Client: The target is a nuclear transport factor 2 family protein from Actinomycetes: MSPTRRGRGRLPRVEGIFASDIQVFRFFADGTVLDVLVKPAPGPDQAAAIEGWLRPGTAQRGVHRSTYAVSGGRLSFTTRSHVNEARITVQGVWRGGQLVLDLTGGGRVEKARRFQRIDVGRSLR

The starting design is a 63-residue minibinder: KLLELLKKSGRKFEVIYINNKGKLEEIYMAITVSDDNPIIKELEEKAKKEGGIVVIKPLFEEV

In silico complex, binder last:
């Protein structure tokens, strides 16, 4: 048997908008990740506004821009803390449509923080 | 939790309302973020009603 890319023609789609409480990450296919704080904690109804503000070009007000990597199904990147500007290392995996992330830096460690995808419900209108 | 850490810092914020088309409509400088702030409450209600968002940006002293 000689599969040329059986079942792996597409990796899990990293691209999308994920939120946990007030923190939002948007991942782009080109490797860009954007990080912003939003109130109230956003759901699918806010995805359009987030898409408009978190663009891949120039980082808008309140938005931190970084680059992410995926290796072996694991996501990694750094960002800046919204609390104290410390570098935050983010690492994690996809679990059932969620990102489960470890955030480390600024004197704090947050393990297994779950980020929900919020941009999937828009196509169901 | 993250919001509570920001509140305890005593930090001022830039608070920005982004409408459902992703455009900036309102901006407030040097605002304290609290559950009782009438500006924040009004903007959050607007966000829920219209599908917008309230971006909060902590202000840090420049180096």
């Amino acid at each position: 048997m000689s599969p040329t890319r059986r079942g792996r023609g597409r990796l899990p789609r990293v691209e999308g908008i994920f939120a946990s409480d007030i923190q939002v990450f948007r991942f782009f296919a080109d490797g860009t990740v954007l990080d912003v704080l939003v109130k109230p904690a956003p759901g699918p109804d806010q995805a359009a506004a987030i898409e408009g503000w978190l663009r891949p070009g120039t980082a808008q007000r309140g938005v931190h821009r970084s680059t992410y990597a995926v290796s072996g199904g694991r996501l990694s990147f750094t960002t800046r803390s919204h609390v104290n500007e410390a570098r935050i290392t983010v690492q994690g995996v996809w679990r059932g449509g969620q990102l489960v992330l470890d955030l480390t830096g600024g004197g704090r460690v947050e393990k297994a923080r779950r980020f929900q995808r919020i941009d999937v419900g828009r196509s169901l209108r | 939790k993250l919001l509570e850490l920001l509140k305890k810092s005593g930090r001022k914020f830039e608070v920005i309302y982004i409408n459902n088309k992703g455009k900036l409509e309102e901006i407030y400088m040097a605002i304290t973020v609290s559950d009782d702030n009438p500006i924040i409450k009004e903007l959050e209600e607007k966000a829920k009603k219209e599908g917008g968002i309230v971006v909060i940006k902590p202000l840090f002293e420049e180096v």

Where does it sit?

Consultant: The binder's third strand pairs with a target strand, Val54 and Ile56 making backbone hydrogen bonds to target Lys39 and Leu37. Binder Ile53 nestles among target Val38, Gln46, Ala49 and Ile50, while binder Ile18 and Leu24 cover target Trp53. Binder Glu14 and Glu44 form salt bridges with target Arg61 and Lys39. All structures and binding outcomes here are computed, and none has been measured.

Client: Call the best binder so far the parent sequence, and compare each trial with it. Determine whether binding rises after N19T and I56L.

Consultant: No, predicted binding stays flat. Loop residue Thr19 only grazes target Ala49, as asparagine does. Binder Leu56 loses its packing against target Leu37 but keeps the backbone hydrogen bond, so the strands remain paired.

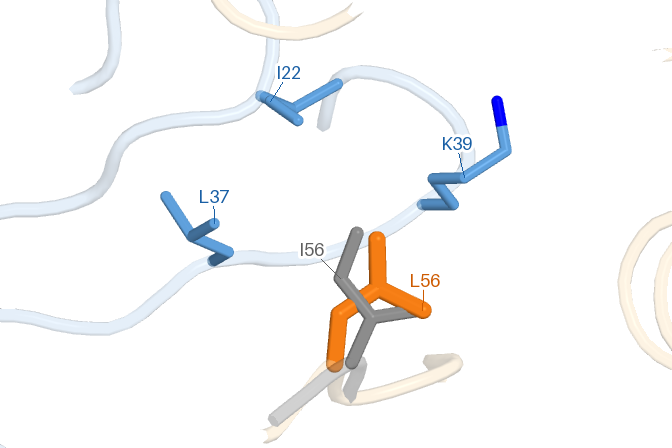
I56L is shown with the old side chain gray, the new one orange, and target Ile22, Leu37 and Lys39 blue. In every panel, a dashed line is a polar contact in that particular model; a bond that most other predictions lack is treated as absent in the text.

Client: Tell me what E44A with V55R does to affinity.

Consultant: It lowers predicted affinity. Ala44, on the binder's second helix, gives up the salt bridge to target Lys39. Binder Arg55 still touches target Val36 and adds hydrogen bonds to the backbone of Arg61 and Gly62, but binder Glu14 and Ile16 stop resting against that arginine. Either the lost bridge or the bulky new charge could be responsible.

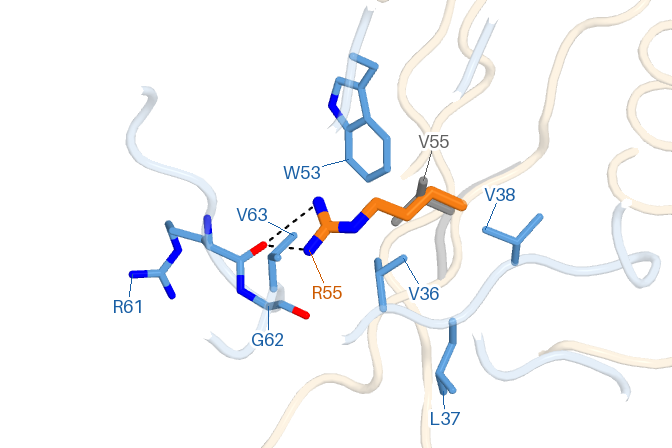
V55R is shown with target Val36, Trp53, Arg61 and Gly62.

Client: Assess whether the L2I, V54I variant is likely to gain or lose affinity.

Consultant: Likely neither; affinity is expected to hold. Ile2, on the binder's first helix, keeps target Leu37 and adds Gln23. Binder Ile54 meets target Lys39 just as valine does, which fits their similar branched shapes.

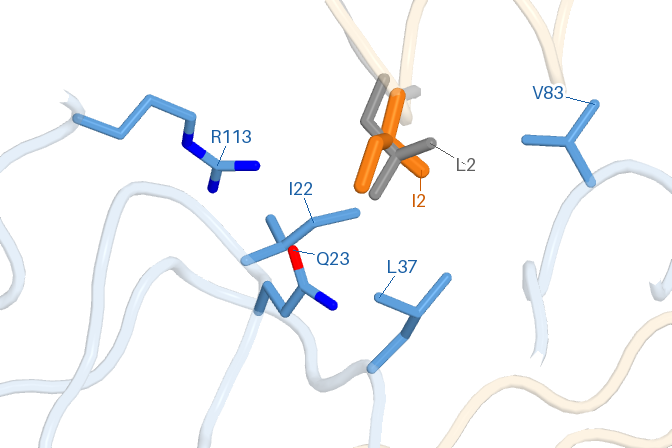
L2I is shown with target Ile22, Gln23 and Leu37.

Client: Does binding rise after L2S and L5G?

Consultant: No, it stays level in the prediction. The binder's first helix loses the leucine contacts with target Leu37 and Arg108: its Ser2 merely brushes the surface, and Gly5 has no steady partner. Those leucines apparently contribute little in this parent sequence.

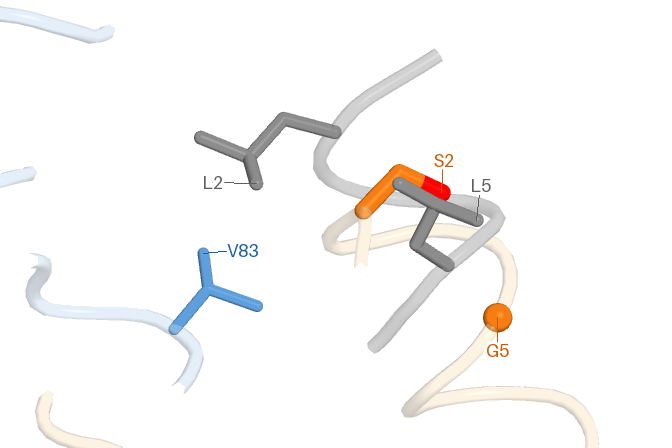
L2S and L5G are shown near target Val83, with the old binder laid onto the new pose.

Client: What do V54D and P58T do to affinity?

Consultant: They lower predicted affinity sharply. In the parent sequence, Val54 pairs with target Lys39 and Pro58 leans on target His82. The variant has no reliable placement, so its contacts cannot explain the drop. Aspartate generally suits strands poorly and may unsettle the pairing, but this trial cannot separate the swaps.

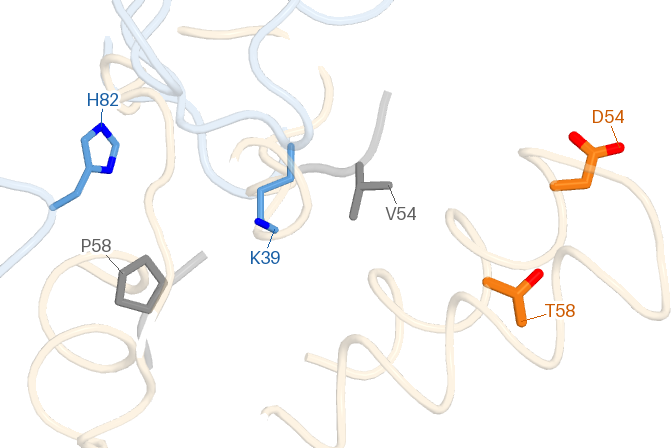
V54D and P58T are shown with target Lys39 and His82, the variant laid onto the earlier design's pose.

Client: Is the L3F, P58T variant likely to gain or lose affinity?

Consultant: It is predicted to gain, and becomes the parent sequence. Phe3, on the binder's first helix, keeps target Ile22 and also reaches Lys39. Binder Thr58 replaces proline's packing with a hydrogen bond to the backbone of target His82. Either may help, and threonine's presence here points to V54D as the previous trial's problem.

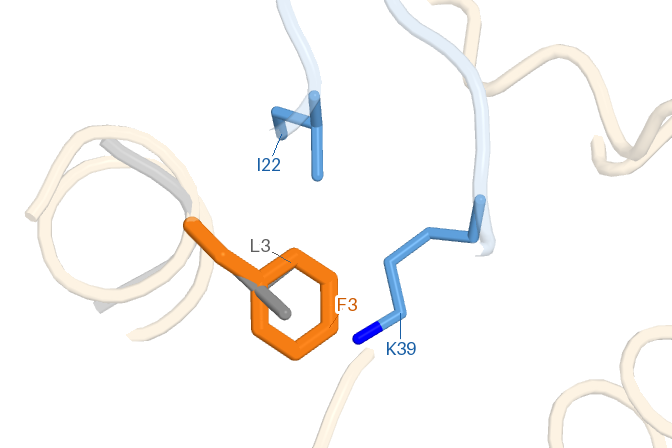
L3F is shown with target Ile22 and Lys39.

Client: Determine whether binding rises after L5E and R11N.

Consultant: No, computed binding stays flat. Binder Glu5 keeps touching target Val83 and Arg108 and adds a salt bridge to the latter, while binder loop position 11 still only skims Val83. The new charge pair may barely repay the cost of shedding water.

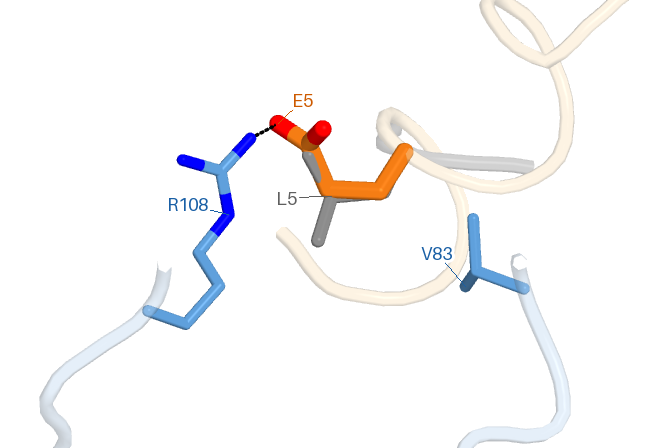
L5E is shown with target Val83 and Arg108.

Client: Tell me what I18V and L24I do to affinity.

Consultant: They leave predicted affinity about unchanged. Val18 on the binder's first strand and Ile24 in the following loop both stay against target Trp53. Its ring seems to accept modest reshaping of these aliphatic partners.

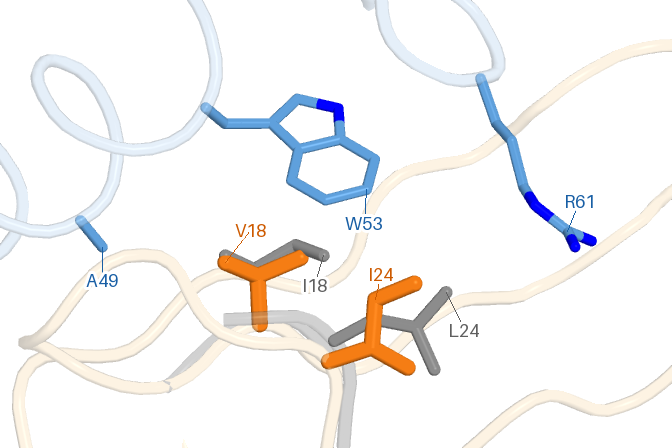
I18V and L24I are shown with target Ala49, Trp53 and Arg61.

Client: Assess whether E44K with I53F gains or loses affinity.

Consultant: It is expected to lose. Binder Lys44 puts a positive charge against target Lys39 in place of a salt bridge, although binder Asp35 picks one up. Binder Phe53 trades target Gln46 for Trp53, and binder Leu2 loses its contacts. Charge reversal and the larger ring are both plausible causes.

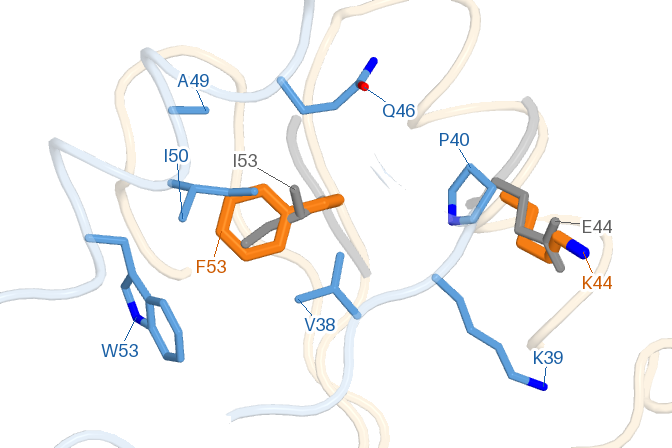
I53F and E44K are shown with target Val38, Lys39, Pro40, Gln46 and Trp53.

Client: Does binding rise after I53D and F60K?

Consultant: No, predicted binding falls steeply, and no trustworthy pose emerges. The parent sequence has Ile53 in a largely nonpolar target pocket and loop residue Phe60 across target Val83, Asn84 and Glu85. Burying aspartate in that pocket is probably costly, though the lysine could contribute.

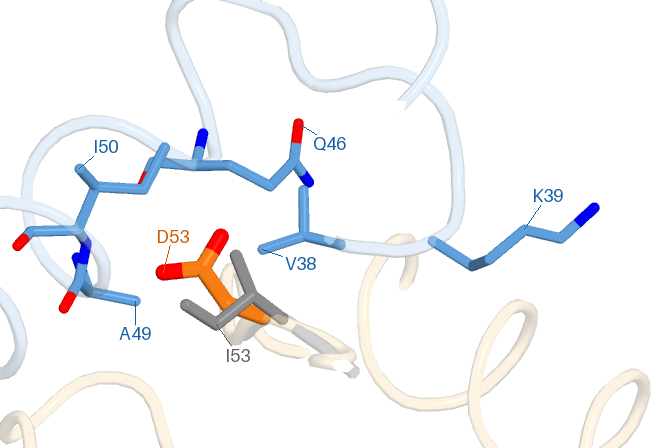
I53D is shown with target Val38, Gln46, Ala49 and Ile50, the variant laid onto the earlier design's pose.

Client: What do V54A and F60R do to affinity?

Consultant: They leave modelled affinity much the same. Binder Ala54 retains both the backbone bond and the contact with target Lys39, whereas binder Arg60 finds no lasting partner. The phenylalanine thus looks dispensable, which strengthens the suspicion against I53D.

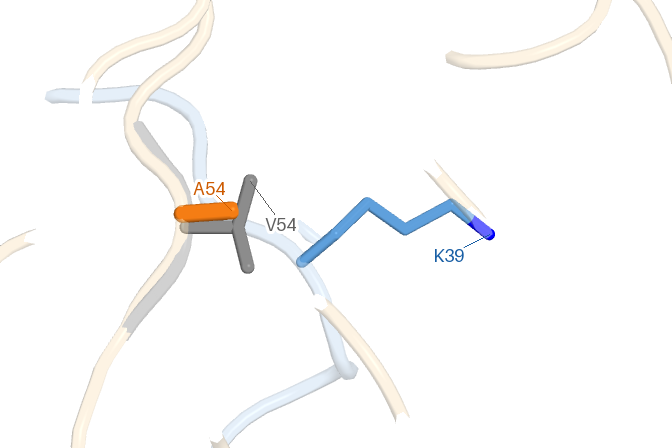
V54A is shown with target Lys39.

Client: Is the E14R, I56V variant likely to gain or lose affinity?

Consultant: It is predicted to lose a great deal. On the binder's first strand, Arg14 turns a salt bridge with target Arg61 into a close meeting of positive charges. Binder Val56 keeps its backbone bond to target Leu37, so repulsion is the likelier cause, though it is not isolated.

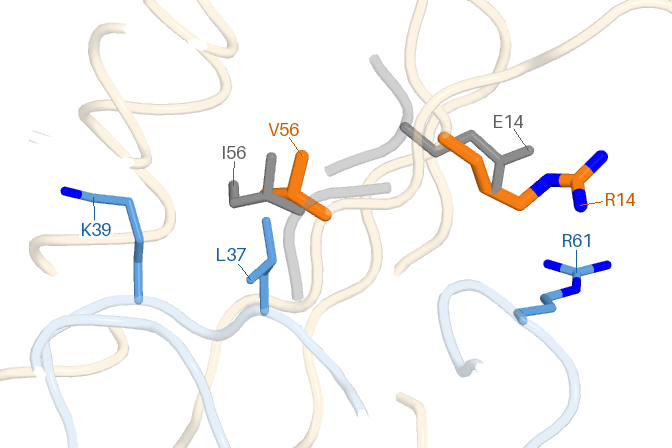
I56V and E14R are shown with target Leu37, Lys39 and Arg61.

Client: Determine whether binding rises after F3Y and E14L.

Consultant: No, predicted binding stays flat. Binder Tyr3 touches target Ile22 and Lys39 as phenylalanine does. Binder Leu14 forfeits the bridge to target Arg61, while binder Asp35 gains one to target Lys39. Avoiding a positive charge at 14 seems to matter more than keeping a negative one.

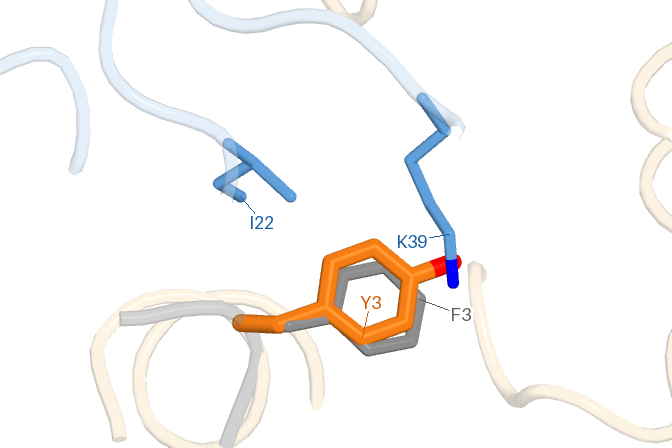
F3Y is shown with target Ile22 and Lys39.

Client: Tell me what F3K with E4D does to affinity.

Consultant: It raises predicted affinity, and both swaps join the parent sequence. Binder Lys3 forms a salt bridge with target Asp21 while still lying against Ile22, a good use of a long chain with a charged tip. It leaves target Lys39, which gains a backbone hydrogen bond from binder Val33 and a salt bridge from binder Asp35. Position 4 has no steady target contact either way, so the lysine is the likelier contributor, though that is unproven.

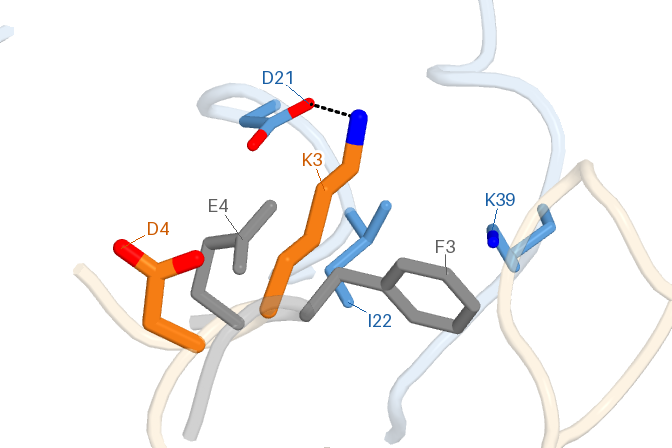
F3K and E4D are shown with target Asp21, Ile22 and Lys39.

Client: Assess whether I18R with V54I gains or loses affinity.

Consultant: A large loss is expected. Binder Arg18 still touches target Trp53, but binder Leu24 comes off that ring, and binder Ala47 loses its backbone hydrogen bond to target Gln46. V54I keeps its contacts and is tolerated alongside L2I, so the charge in a nonpolar patch is the main suspect.

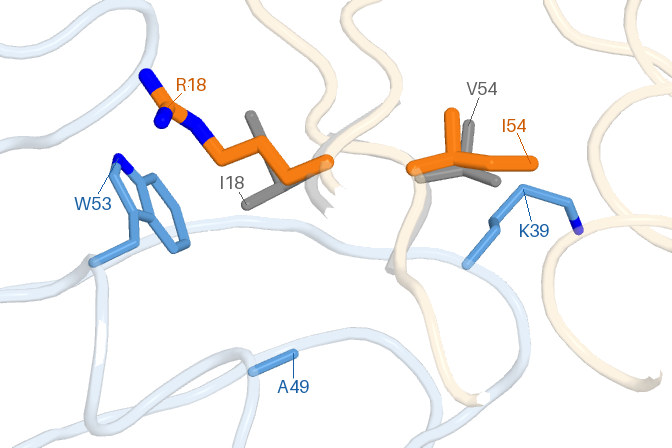
V54I and I18R are shown with target Lys39, Ala49 and Trp53.

Client: Does binding rise after I18Y and V54L?

Consultant: No, computed binding falls. Binder Tyr18 and Leu54 keep target Trp53 and Lys39 respectively, yet binder Leu24 and Ala47 again lose their partners. Bulk at 18 may therefore disturb this patch even without a charge, although Leu54 could share the blame.

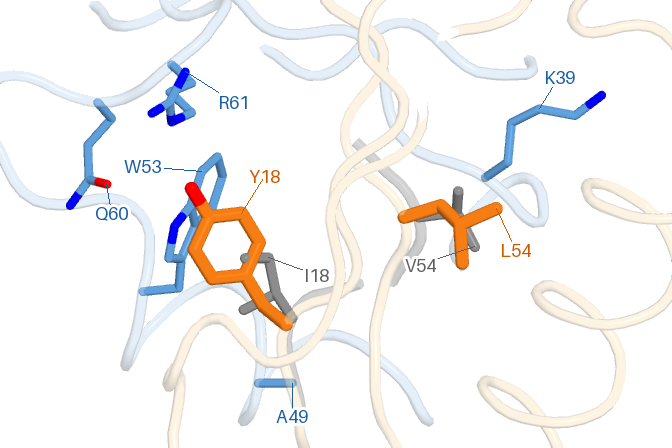
V54L and I18Y are shown with target Lys39, Ala49 and Trp53.

Client: What do L24I and K57I do to affinity?

Consultant: They leave it about unchanged in the prediction. Binder Ile24 stays on target Trp53. Ile57, on the binder's third strand, still meets target Arg61 and Gly62 and removes a like charge near the arginine. Any relief may be offset as binder Ile27 and Val55 slip off target Arg61 and Val36.

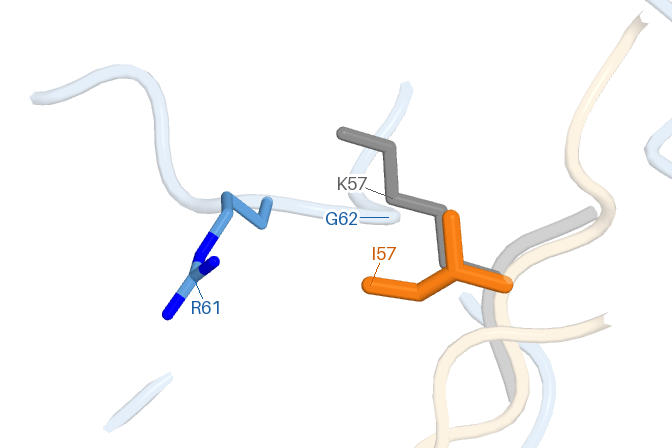
K57I is shown with target Arg61 and Gly62.

Client: Is the L2D, F60V variant likely to gain or lose affinity?

Consultant: It is predicted to lose. Binder Asp2 keeps target Ile22 but drops Gln23 and Leu37, and binder Val60 retains only target Glu85. Earlier trials tolerate serine at 2 and arginine at 60, so lost packing alone is a weak explanation. A negative charge near target Asp21 might be the added cost.

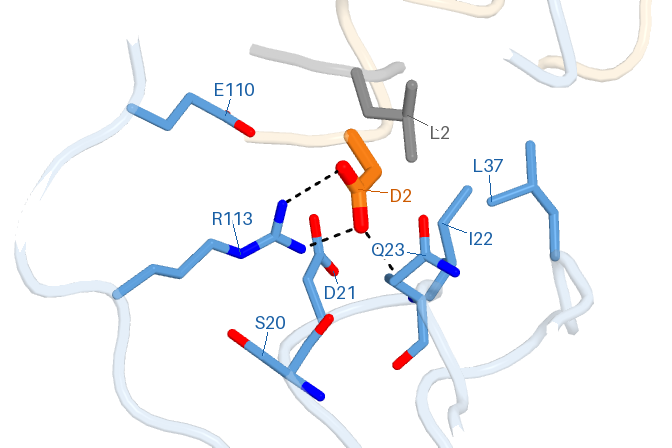
L2D is shown with target Asp21, Ile22, Gln23 and Leu37.

Client: Which design comes out best?

Consultant: The one carrying L3K, E4D and P58T, predicted to bind far better than the start: KLKDLLKKSGRKFEVIYINNKGKLEEIYMAITVSDDNPIIKELEEKAKKEGGIVVIKTLFEEV

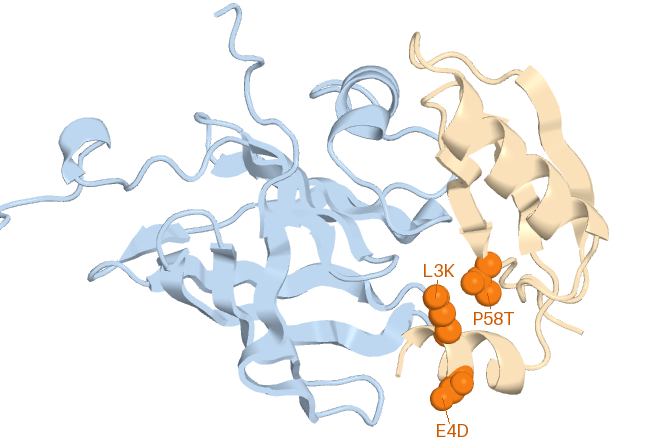
The final complex is shown with the target pale blue, the binder pale orange, and side chains that differ from the start as orange spheres.

Client: What does this target want from a binder?

Consultant: The predictions favor a strand paired with target Leu37 and Lys39 through nonpolar binder residues at 54 and 56, with binder Ile53 filling the neighboring pocket. They favor compact aliphatic side chains at binder 18 and 24 over target Trp53. Around that core, the best design offers Lys3 to target Asp21, Thr58 to the backbone of target His82, and acidic residues at 35 and 44 to target Lys39. Binder positions 5 and 57 look permissive.

Since the swaps come in pairs, the warnings are inferences. In the binder, avoid aspartate at 53 or 54 and perhaps 2, bulky residues at 18, and positive charge at 14, facing target Arg61. Be wary too of arginine at 55, phenylalanine at 53, and removing Glu44.